# Mutations at the interface between a nanobody and the ribonuclease P protein

The target was the ribonuclease P protein component from Mycoplasmatota.

Target sequence: MKKKFRLTERKVFASITKSKKKVFSQKYLIHFQENSLPHIRIAIITNKVNFKSAVVRNKIKRQVRTFFDCIQNKNHSLDLLLIINTAFLTGQYDANKKDFLNLINKVINFNKFKKGN

Starting nanobody (VHH), numbered sequentially along the chain: QVQLVESGGGLVQPGGSLRLSCAASRSLSSFYLVGWYRQAPGKERESVASHLVGFSPDYADSVKGRFTISRDNAKNTVYLQMNSLKPEDTAVYYCTTRSFRTGDRSWGQGTQVTVSS

Backbone model:
């Protein structure tokens, strides 16, 4: 995952968590908002309380970055805050990937019906 | 539903300190965000402090360096330490959380803080 796709700005995290725009599954929660960039940015959040091992947290982040690289079109002006839930640990790699990509599609298409195209 | 009960409010002189407590009906590990909002008479509710798991706490500019959010997971309690209190800090203070599972926000009923000479 290229550095330009990494969301690291603290003020953006605070702004996203005020947003009502969210999608979720048993494995993931995505809060999101529009940005002014020509591409997606993503922050991947693992909870130290629920994922006590640093090795496990880093493995999760590496896998999710691989899933992000599988997104076909990243040219959407969206900032994503992705929260990893413990159900991720019991999932197979391909199931975790499919769930992630399905949620990304829901985010990308979230406003499709509101514009009335 | 999650119940949040605030305590520790009261009347204090300018320059004084108070510690607010927020007891949660569920483990704090159920929340990816804990925080404090306040509402002064005739004003909208505003964010004061928020703690996104995996990151340092975020504060409103008006309280930076004076207020500290913290948590005790064993007691299922979130705290707001308020130092160097000013009359402008007079408000009802609300504890808030967002759940890992759905991202749903919960609110306490609030505790009054009055800073007056």
């Amino acid at each position: 995952m290229k550095k330009k796709f990494r969301l690291t700005e603290r003020k953006v995290f605070a702004s996203i968590t005020k947003s009502k725009k969210k999608v979720f599954s048993q494995k993931y929660l995505i809060h999101f908002q529009e940005n002014s960039l020509p591409h997606i940015r993503i922050a991947i959040i693992t909870n130290k309380v629920n994922f006590k091992s640093a090795v496990v947290r880093n493995k999760i982040k590496r896998q999710v970055r691989t899933f992000f690289d599988c997104i076909q079109n990243k040219n959407h002006s969206l900032d994503l805050l992705l929260i990893i839930n413990t159900a991720f640990l019991t999932g197979q790699y391909d199931a975790n990937k499919k769930d992630f990509l399905n949620l990304i599609n829901k985010v990308i298409n979230f406003n499709k019906f509101k514009k009335g195209n | 539903q999650v119940q949040l009960v605030e305590s520790g409010g009261g009347l204090v002189q300018p320059g004084g300190s108070l510690r607010l407590s927020c007891a949660a009906s569920r483990s704090l590990s159920s929340f990816y965000l804990v925080g404090w909002y306040r509402q002064a008479p005739g004003k909208e509710r505003e964010s004061v402090a928020s703690h996104l798991v995996g990151f340092s706490p975020d504060y409103a500019d008006s309280v930076k360096g004076r207020f500290t959010i913290s948590r005790d997971n064993a007691k299922n309690t979130v705290y707001l330490q308020m130092n160097s209190l000013k009359p402008e800090d007079t408000a009802v203070y609300y504890c808030t959380t967002r759940s890992f599972r759905t991202g749903d926000r919960s609110w306490g009923q609030g505790t009054q803080v009055t800073v007056s000479s």

All structures and binding outcomes described here were computed, and none was measured in an experiment.

## CDR3 and CDR1 beside target Thr17 and His31

The nanobody mutation Arg105→Ser, in CDR3, weakened the modelled interaction. Arg105 had formed a hydrogen bond to the backbone of Thr17 in a target helix, and with serine the nanobody could not be placed reliably. Serine may be too short to reach that backbone. The starting design remained the parent sequence.

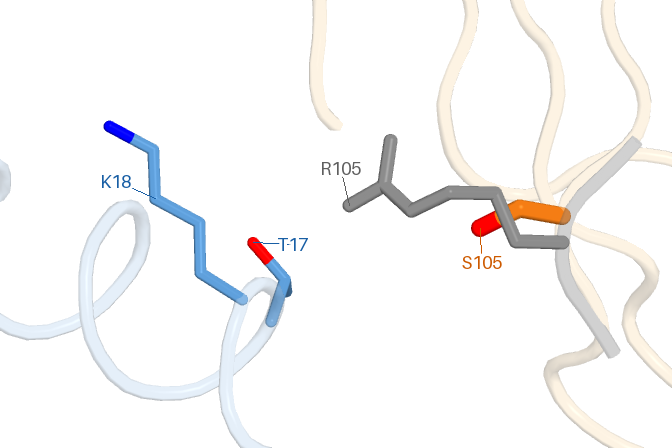
Arg105→Ser near target Thr17 and Lys18, with the old side chain in gray, the new one in orange and target residues in blue. Dashes in these pictures mark polar contacts in a single prediction; a bond that most other predictions lack is treated as absent in the text.

Tyr32→Phe, in CDR1, also gave a weaker modelled interaction and was discarded. The tyrosine had rested against target Leu29, His31 and Ile83 and hydrogen-bonded to His31. Phenylalanine lacks only the hydroxyl, but the variant yielded no dependable binding geometry, so the loss could not be assigned to that bond.

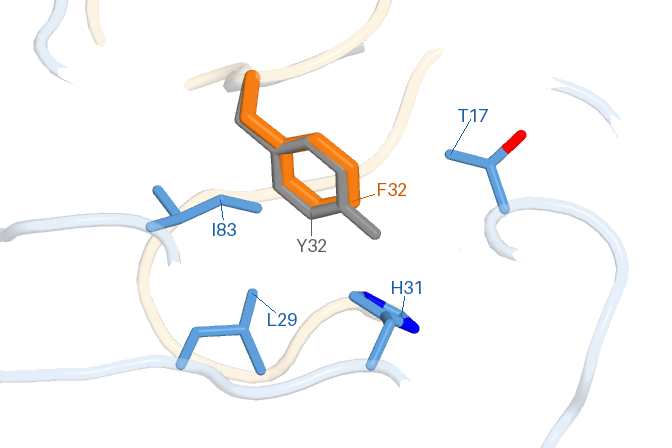
Tyr32→Phe with target Thr17, Leu29, His31 and Ile83.

## CDR2 between a target loop and helix

With Gly54→Asp, the modelled interaction became stronger. Glycine had made no consistent target contact, whereas aspartate lay against Asn47 and Lys48 in a target loop and hydrogen-bonded to the Lys48 backbone. A short carboxylate side chain suits the exposed backbone amides of a loop, and the nearby lysine may also favor its charge. This variant became the parent sequence.

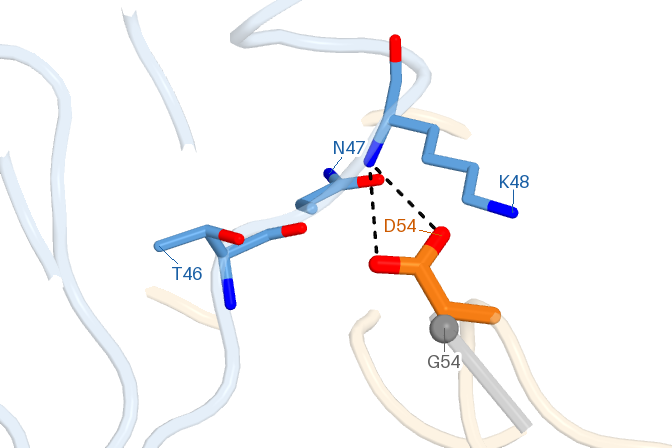
Gly54→Asp beside target Thr46, Asn47 and Lys48.

Phe55→Lys left the modelled interaction about the same. The ring had contacted target Arg10, Phe13 and Ile45, of which lysine retained only Phe13, and the backbone hydrogen bond from nanobody Ser56 to target Arg10 disappeared. New packing of nanobody Ser29 on target Val49 and nanobody Asp58 on target Ala14 may have compensated. Phe55 was kept.

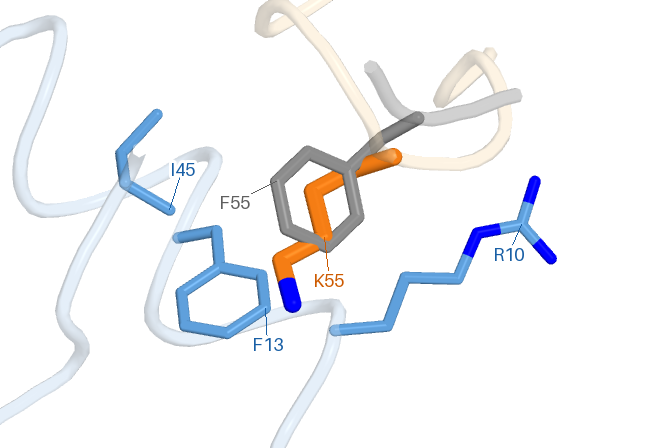
Phe55→Lys with target Arg10, Phe13 and Ile45.

Phe55→His likewise made no appreciable difference to the modelled interaction and was not adopted. Histidine contacted only target Phe13, with the same gains and losses elsewhere as lysine. The similar behavior of such different side chains suggested that this position did not require a phenyl ring.

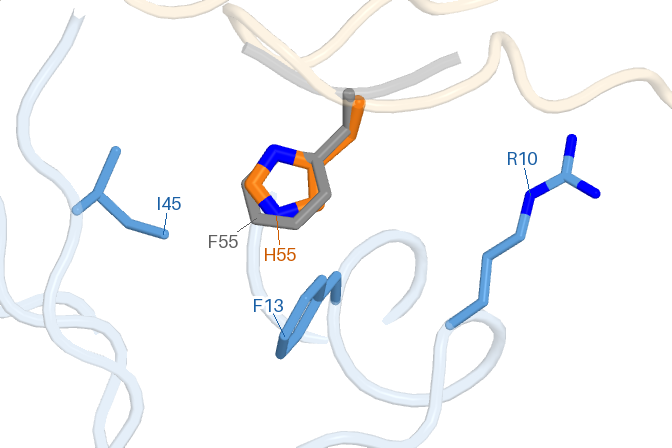
Phe55→His with target Arg10, Phe13 and Ile45.

## CDR1 and CDR2 over the target strands

The modelled interaction was essentially unchanged by Tyr32→Met, and the parent sequence kept tyrosine. Methionine still lay against target His31 and Ile83 but gave up the Leu29 contact and the His31 hydrogen bond. Nanobody Asp58 gained contact with target Ala14, while nanobody Ser56 lost its bond to target Arg10. The tyrosine hydroxyl therefore appeared dispensable. Flexible methionine may adapt to this surface in a way that phenylalanine cannot, although the contacts did not establish this.

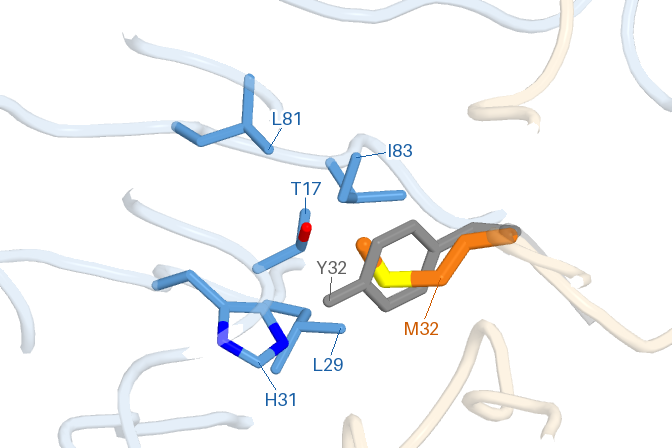
Tyr32→Met among target Thr17, Leu29, His31, Leu81 and Ile83.

Tyr32→Pro made the modelled interaction much weaker and was rejected. Where tyrosine had covered target Leu29, His31 and Ile83, the proline variant had no reliable placement. Proline lacks the reach of tyrosine or methionine and restricts the backbone, so it may have both removed packing and distorted CDR1.

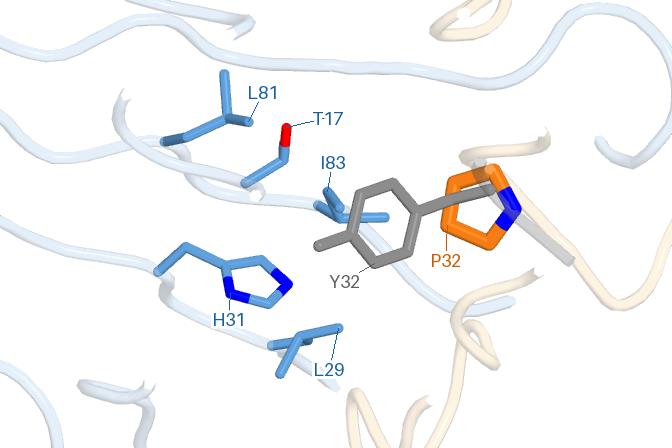
Tyr32→Pro among target Thr17, Leu29, His31, Leu81 and Ile83.

In CDR2, Leu52→Ala had little effect on the modelled interaction. Leucine had packed against target Phe13 and Leu81, while alanine made no persistent contact. Elsewhere, nanobody Asp58 reached target Ala14, and nanobody Asp54 stopped packing against target Lys48. The leucine contacts seemed replaceable, but Leu52 stayed in the parent sequence.

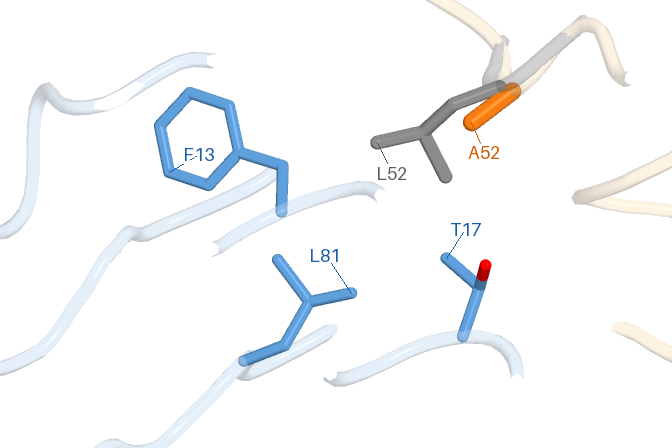
Leu52→Ala near target Phe13, Thr17 and Leu81.

Leu52→Thr weakened the modelled interaction and was dropped. Threonine exchanged the leucine contacts for glancing ones with target Thr17 and Ile45. The nanobody also lost Asp54 packing on target Lys48 and the Ser56 bond to target Arg10, each of which had been lost separately without a penalty. Because alanine was tolerated, reduced size was an unlikely cause. A polar, β-branched side chain may instead fit poorly beside this hydrophobic patch and shift CDR2.

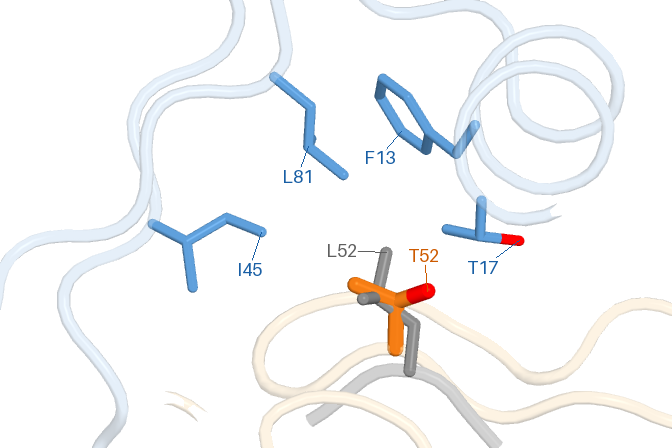
Leu52→Thr near target Phe13, Thr17, Ile45 and Leu81.

## CDR3 across the target strands and adjoining loops

Gly103→Asp produced a far weaker modelled interaction, so glycine was retained. It had only brushed target Lys22, Leu29 and His31, and with aspartate no trustworthy complex emerged. Despite the nearby positive charge, there may be no room for a carboxylate here, or the loop may need a backbone shape that glycine adopts most easily.

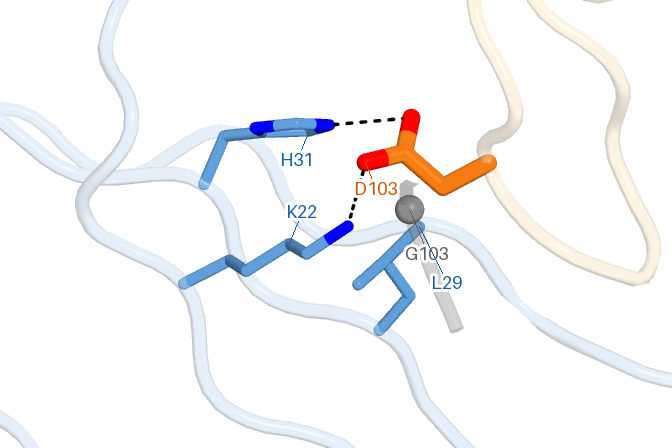
Gly103→Asp beside target Lys22, Leu29 and His31.

After Asp104→Trp, the modelled interaction was weaker, and the mutation was not kept. A salt bridge to target Lys22 gave way to marginal contact. Backbone hydrogen bonds from nanobody Thr102 to target Lys22 and from nanobody Ser56 to target Arg10 were also lost, although nanobody Ser29 gained packing on target Val49. The bulky, uncharged indole probably suited the lysine poorly and may have disturbed the neighboring backbone.

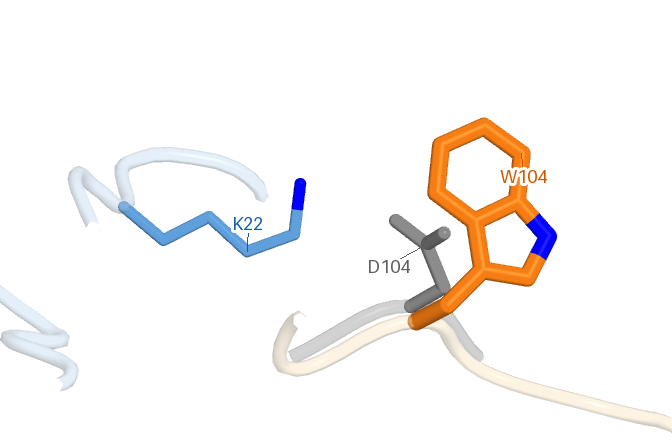
Asp104→Trp beside target Lys22.

Phe100→Met strengthened the modelled interaction and entered the parent sequence. Both residues packed against target Asn47 and Ile83 and made a backbone hydrogen bond to target Asn85. The only addition, nanobody Ser29 against target Val49, had also appeared in variants that did not improve. The contacts thus did not explain the gain, though a flexible side chain may fit more easily where strand meets loop.

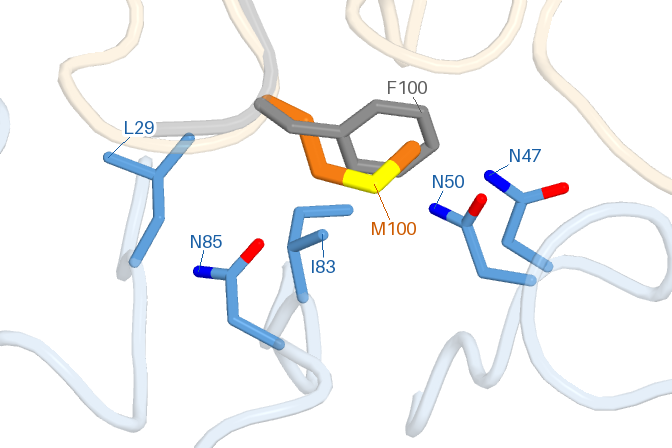
Phe100→Met with target Leu29, Asn47, Asn50, Ile83 and Asn85.

The modelled interaction grew stronger with Arg98→Val, which was also carried forward. Arginine had hydrogen-bonded to the backbone of target Thr17 and Ser19 and leaned on His31, whereas valine only grazed Thr17 and His31. The backbone hydrogen bond to target Lys22 passed from nanobody Thr102 to Gly103, and nanobody Ser29 lost its packing on target Val49. Removing a long, charged side chain may have let CDR3 settle differently or reduced the cost of shedding water.

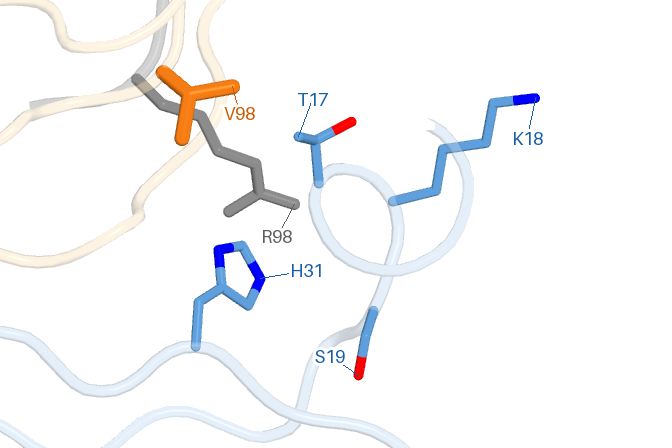
Arg98→Val with target Thr17, Lys18, Ser19 and His31.

Asp104→Glu kept the modelled interaction at about the same strength, and aspartate was retained. The longer glutamate made only slight contact with target Lys22 in place of the salt bridge. That bridge therefore seemed unnecessary in this parent sequence, and the earlier tryptophan penalty more plausibly reflected bulk or the loss of negative charge.

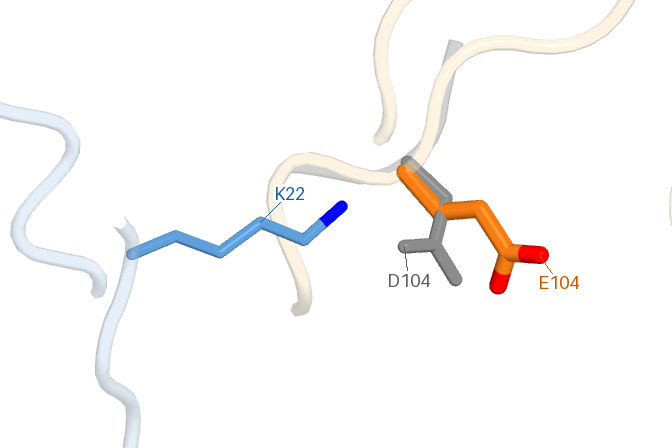
Asp104→Glu beside target Lys22.

The reversion Met100→Phe greatly weakened the modelled interaction, so methionine stayed. Phenylalanine kept the contacts with target Asn47 and Ile83 and added Ile84 and Asn85, so lost packing could not explain the result. The rigid ring may have crowded the site. The gap between the two residues was wider with nanobody Val98 than it had been with Arg98, suggesting that these CDR3 positions influence each other.

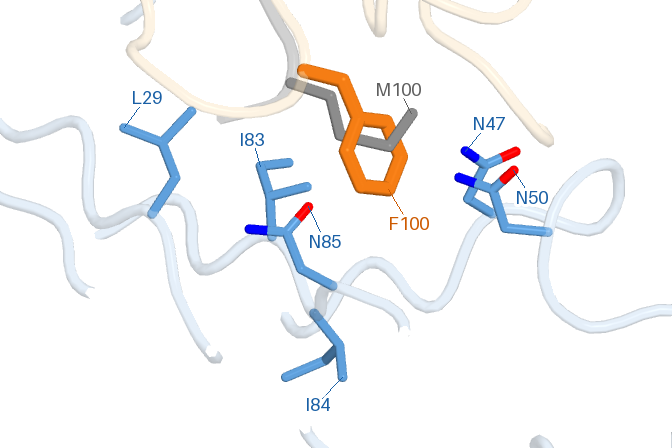
Met100→Phe with target Leu29, Asn47, Asn50, Ile83, Ile84 and Asn85.

## CDR1 and CDR2 along the target helix and loop

Leu33→Phe, in CDR1, scarcely altered the modelled interaction and was not adopted. Either side chain rested against target Thr17. The larger ring found no new partner, which probably explained why the added hydrophobic surface brought no benefit.

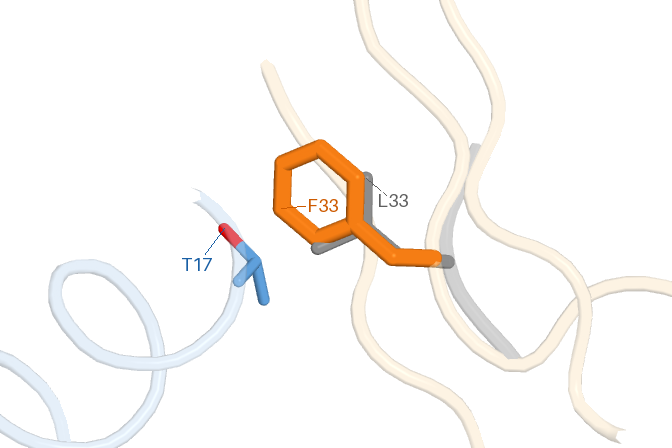
Leu33→Phe beside target Thr17.

With Ser29→Thr, the modelled interaction held steady, and the parent sequence was unchanged. Serine had skimmed target Asn47, Val49 and Asn50, while threonine, with its extra methyl group, packed against Val49. Nanobody Asp54 meanwhile lost a hydrogen bond that it made to the target Asn47 backbone in this parent sequence, possibly offsetting the new packing.

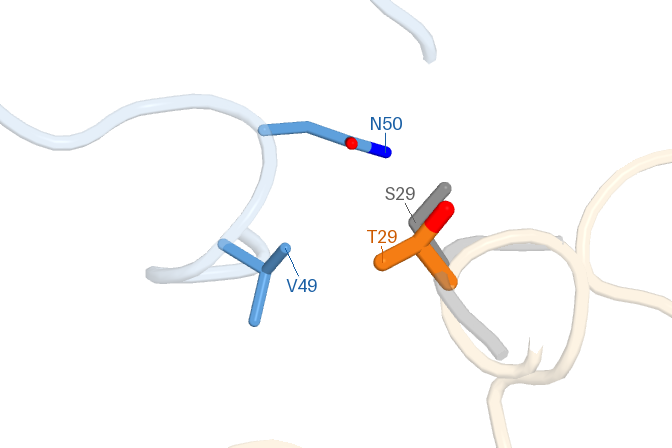
Ser29→Thr near target Val49 and Asn50.

Phe55→Leu, in CDR2, gave a modelled interaction comparable to that of the parent sequence and was not carried forward. Leucine maintained contact with target Arg10 and Phe13 but not Ile45, and nanobody Asp54 again lost its bond to the target Asn47 backbone. As with lysine and histidine, reaching target Phe13 may have been sufficient.

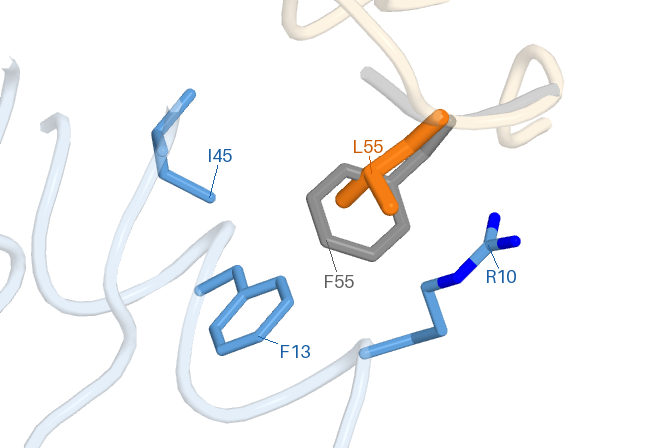
Phe55→Leu with target Arg10, Phe13 and Ile45.

## The interface as a whole

The best design combined Gly54→Asp, Arg98→Val and Phe100→Met. Its modelled interaction was far stronger than that of the starting nanobody, and its interface was predicted with confidence.

Final sequence: QVQLVESGGGLVQPGGSLRLSCAASRSLSSFYLVGWYRQAPGKERESVASHLVDFSPDYADSVKGRFTISRDNAKNTVYLQMNSLKPEDTAVYYCTTVSMRTGDRSWGQGTQVTVSS

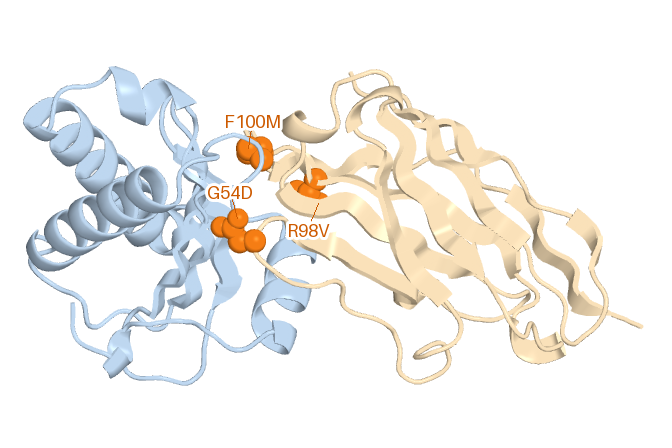
The whole final complex, with the target in pale blue, the nanobody in pale orange and the side chains that differ from the start as orange spheres.

In CDR2, the predictions favored aspartate at nanobody position 54, where in the final complex it hydrogen-bonded to the backbone of target Thr46, Asn47 and Lys48. Nanobody Leu52 and Phe55 covered target Phe13 but were more permissive: position 52 accepted alanine, and position 55 accepted lysine, histidine or leucine. In CDR1, tyrosine or methionine at position 32 suited the strand surface around target His31 and Ile83, while larger residues at nanobody positions 29 and 33 offered no gain.

In CDR3, the predictions favored flexible methionine at position 100 against target Asn47 and Ile83, together with compact valine at 98, whose benefit was seen only alongside Met100. They also favored keeping Gly103 and an acidic residue at 104 near target Lys22, and Arg105 within hydrogen-bonding reach of target Thr17.

The nanobody residues that the predictions argued against most strongly were proline at 32, aspartate at 103 and, alongside Val98, phenylalanine at 100. Phenylalanine at 32, threonine at 52, tryptophan at 104 and serine at 105 were also disfavored. Overall, the predictions appeared to favor a binder that offers hydrogen-bond acceptors to the target's loop backbone and lays an uncrowded CDR3 across its strands.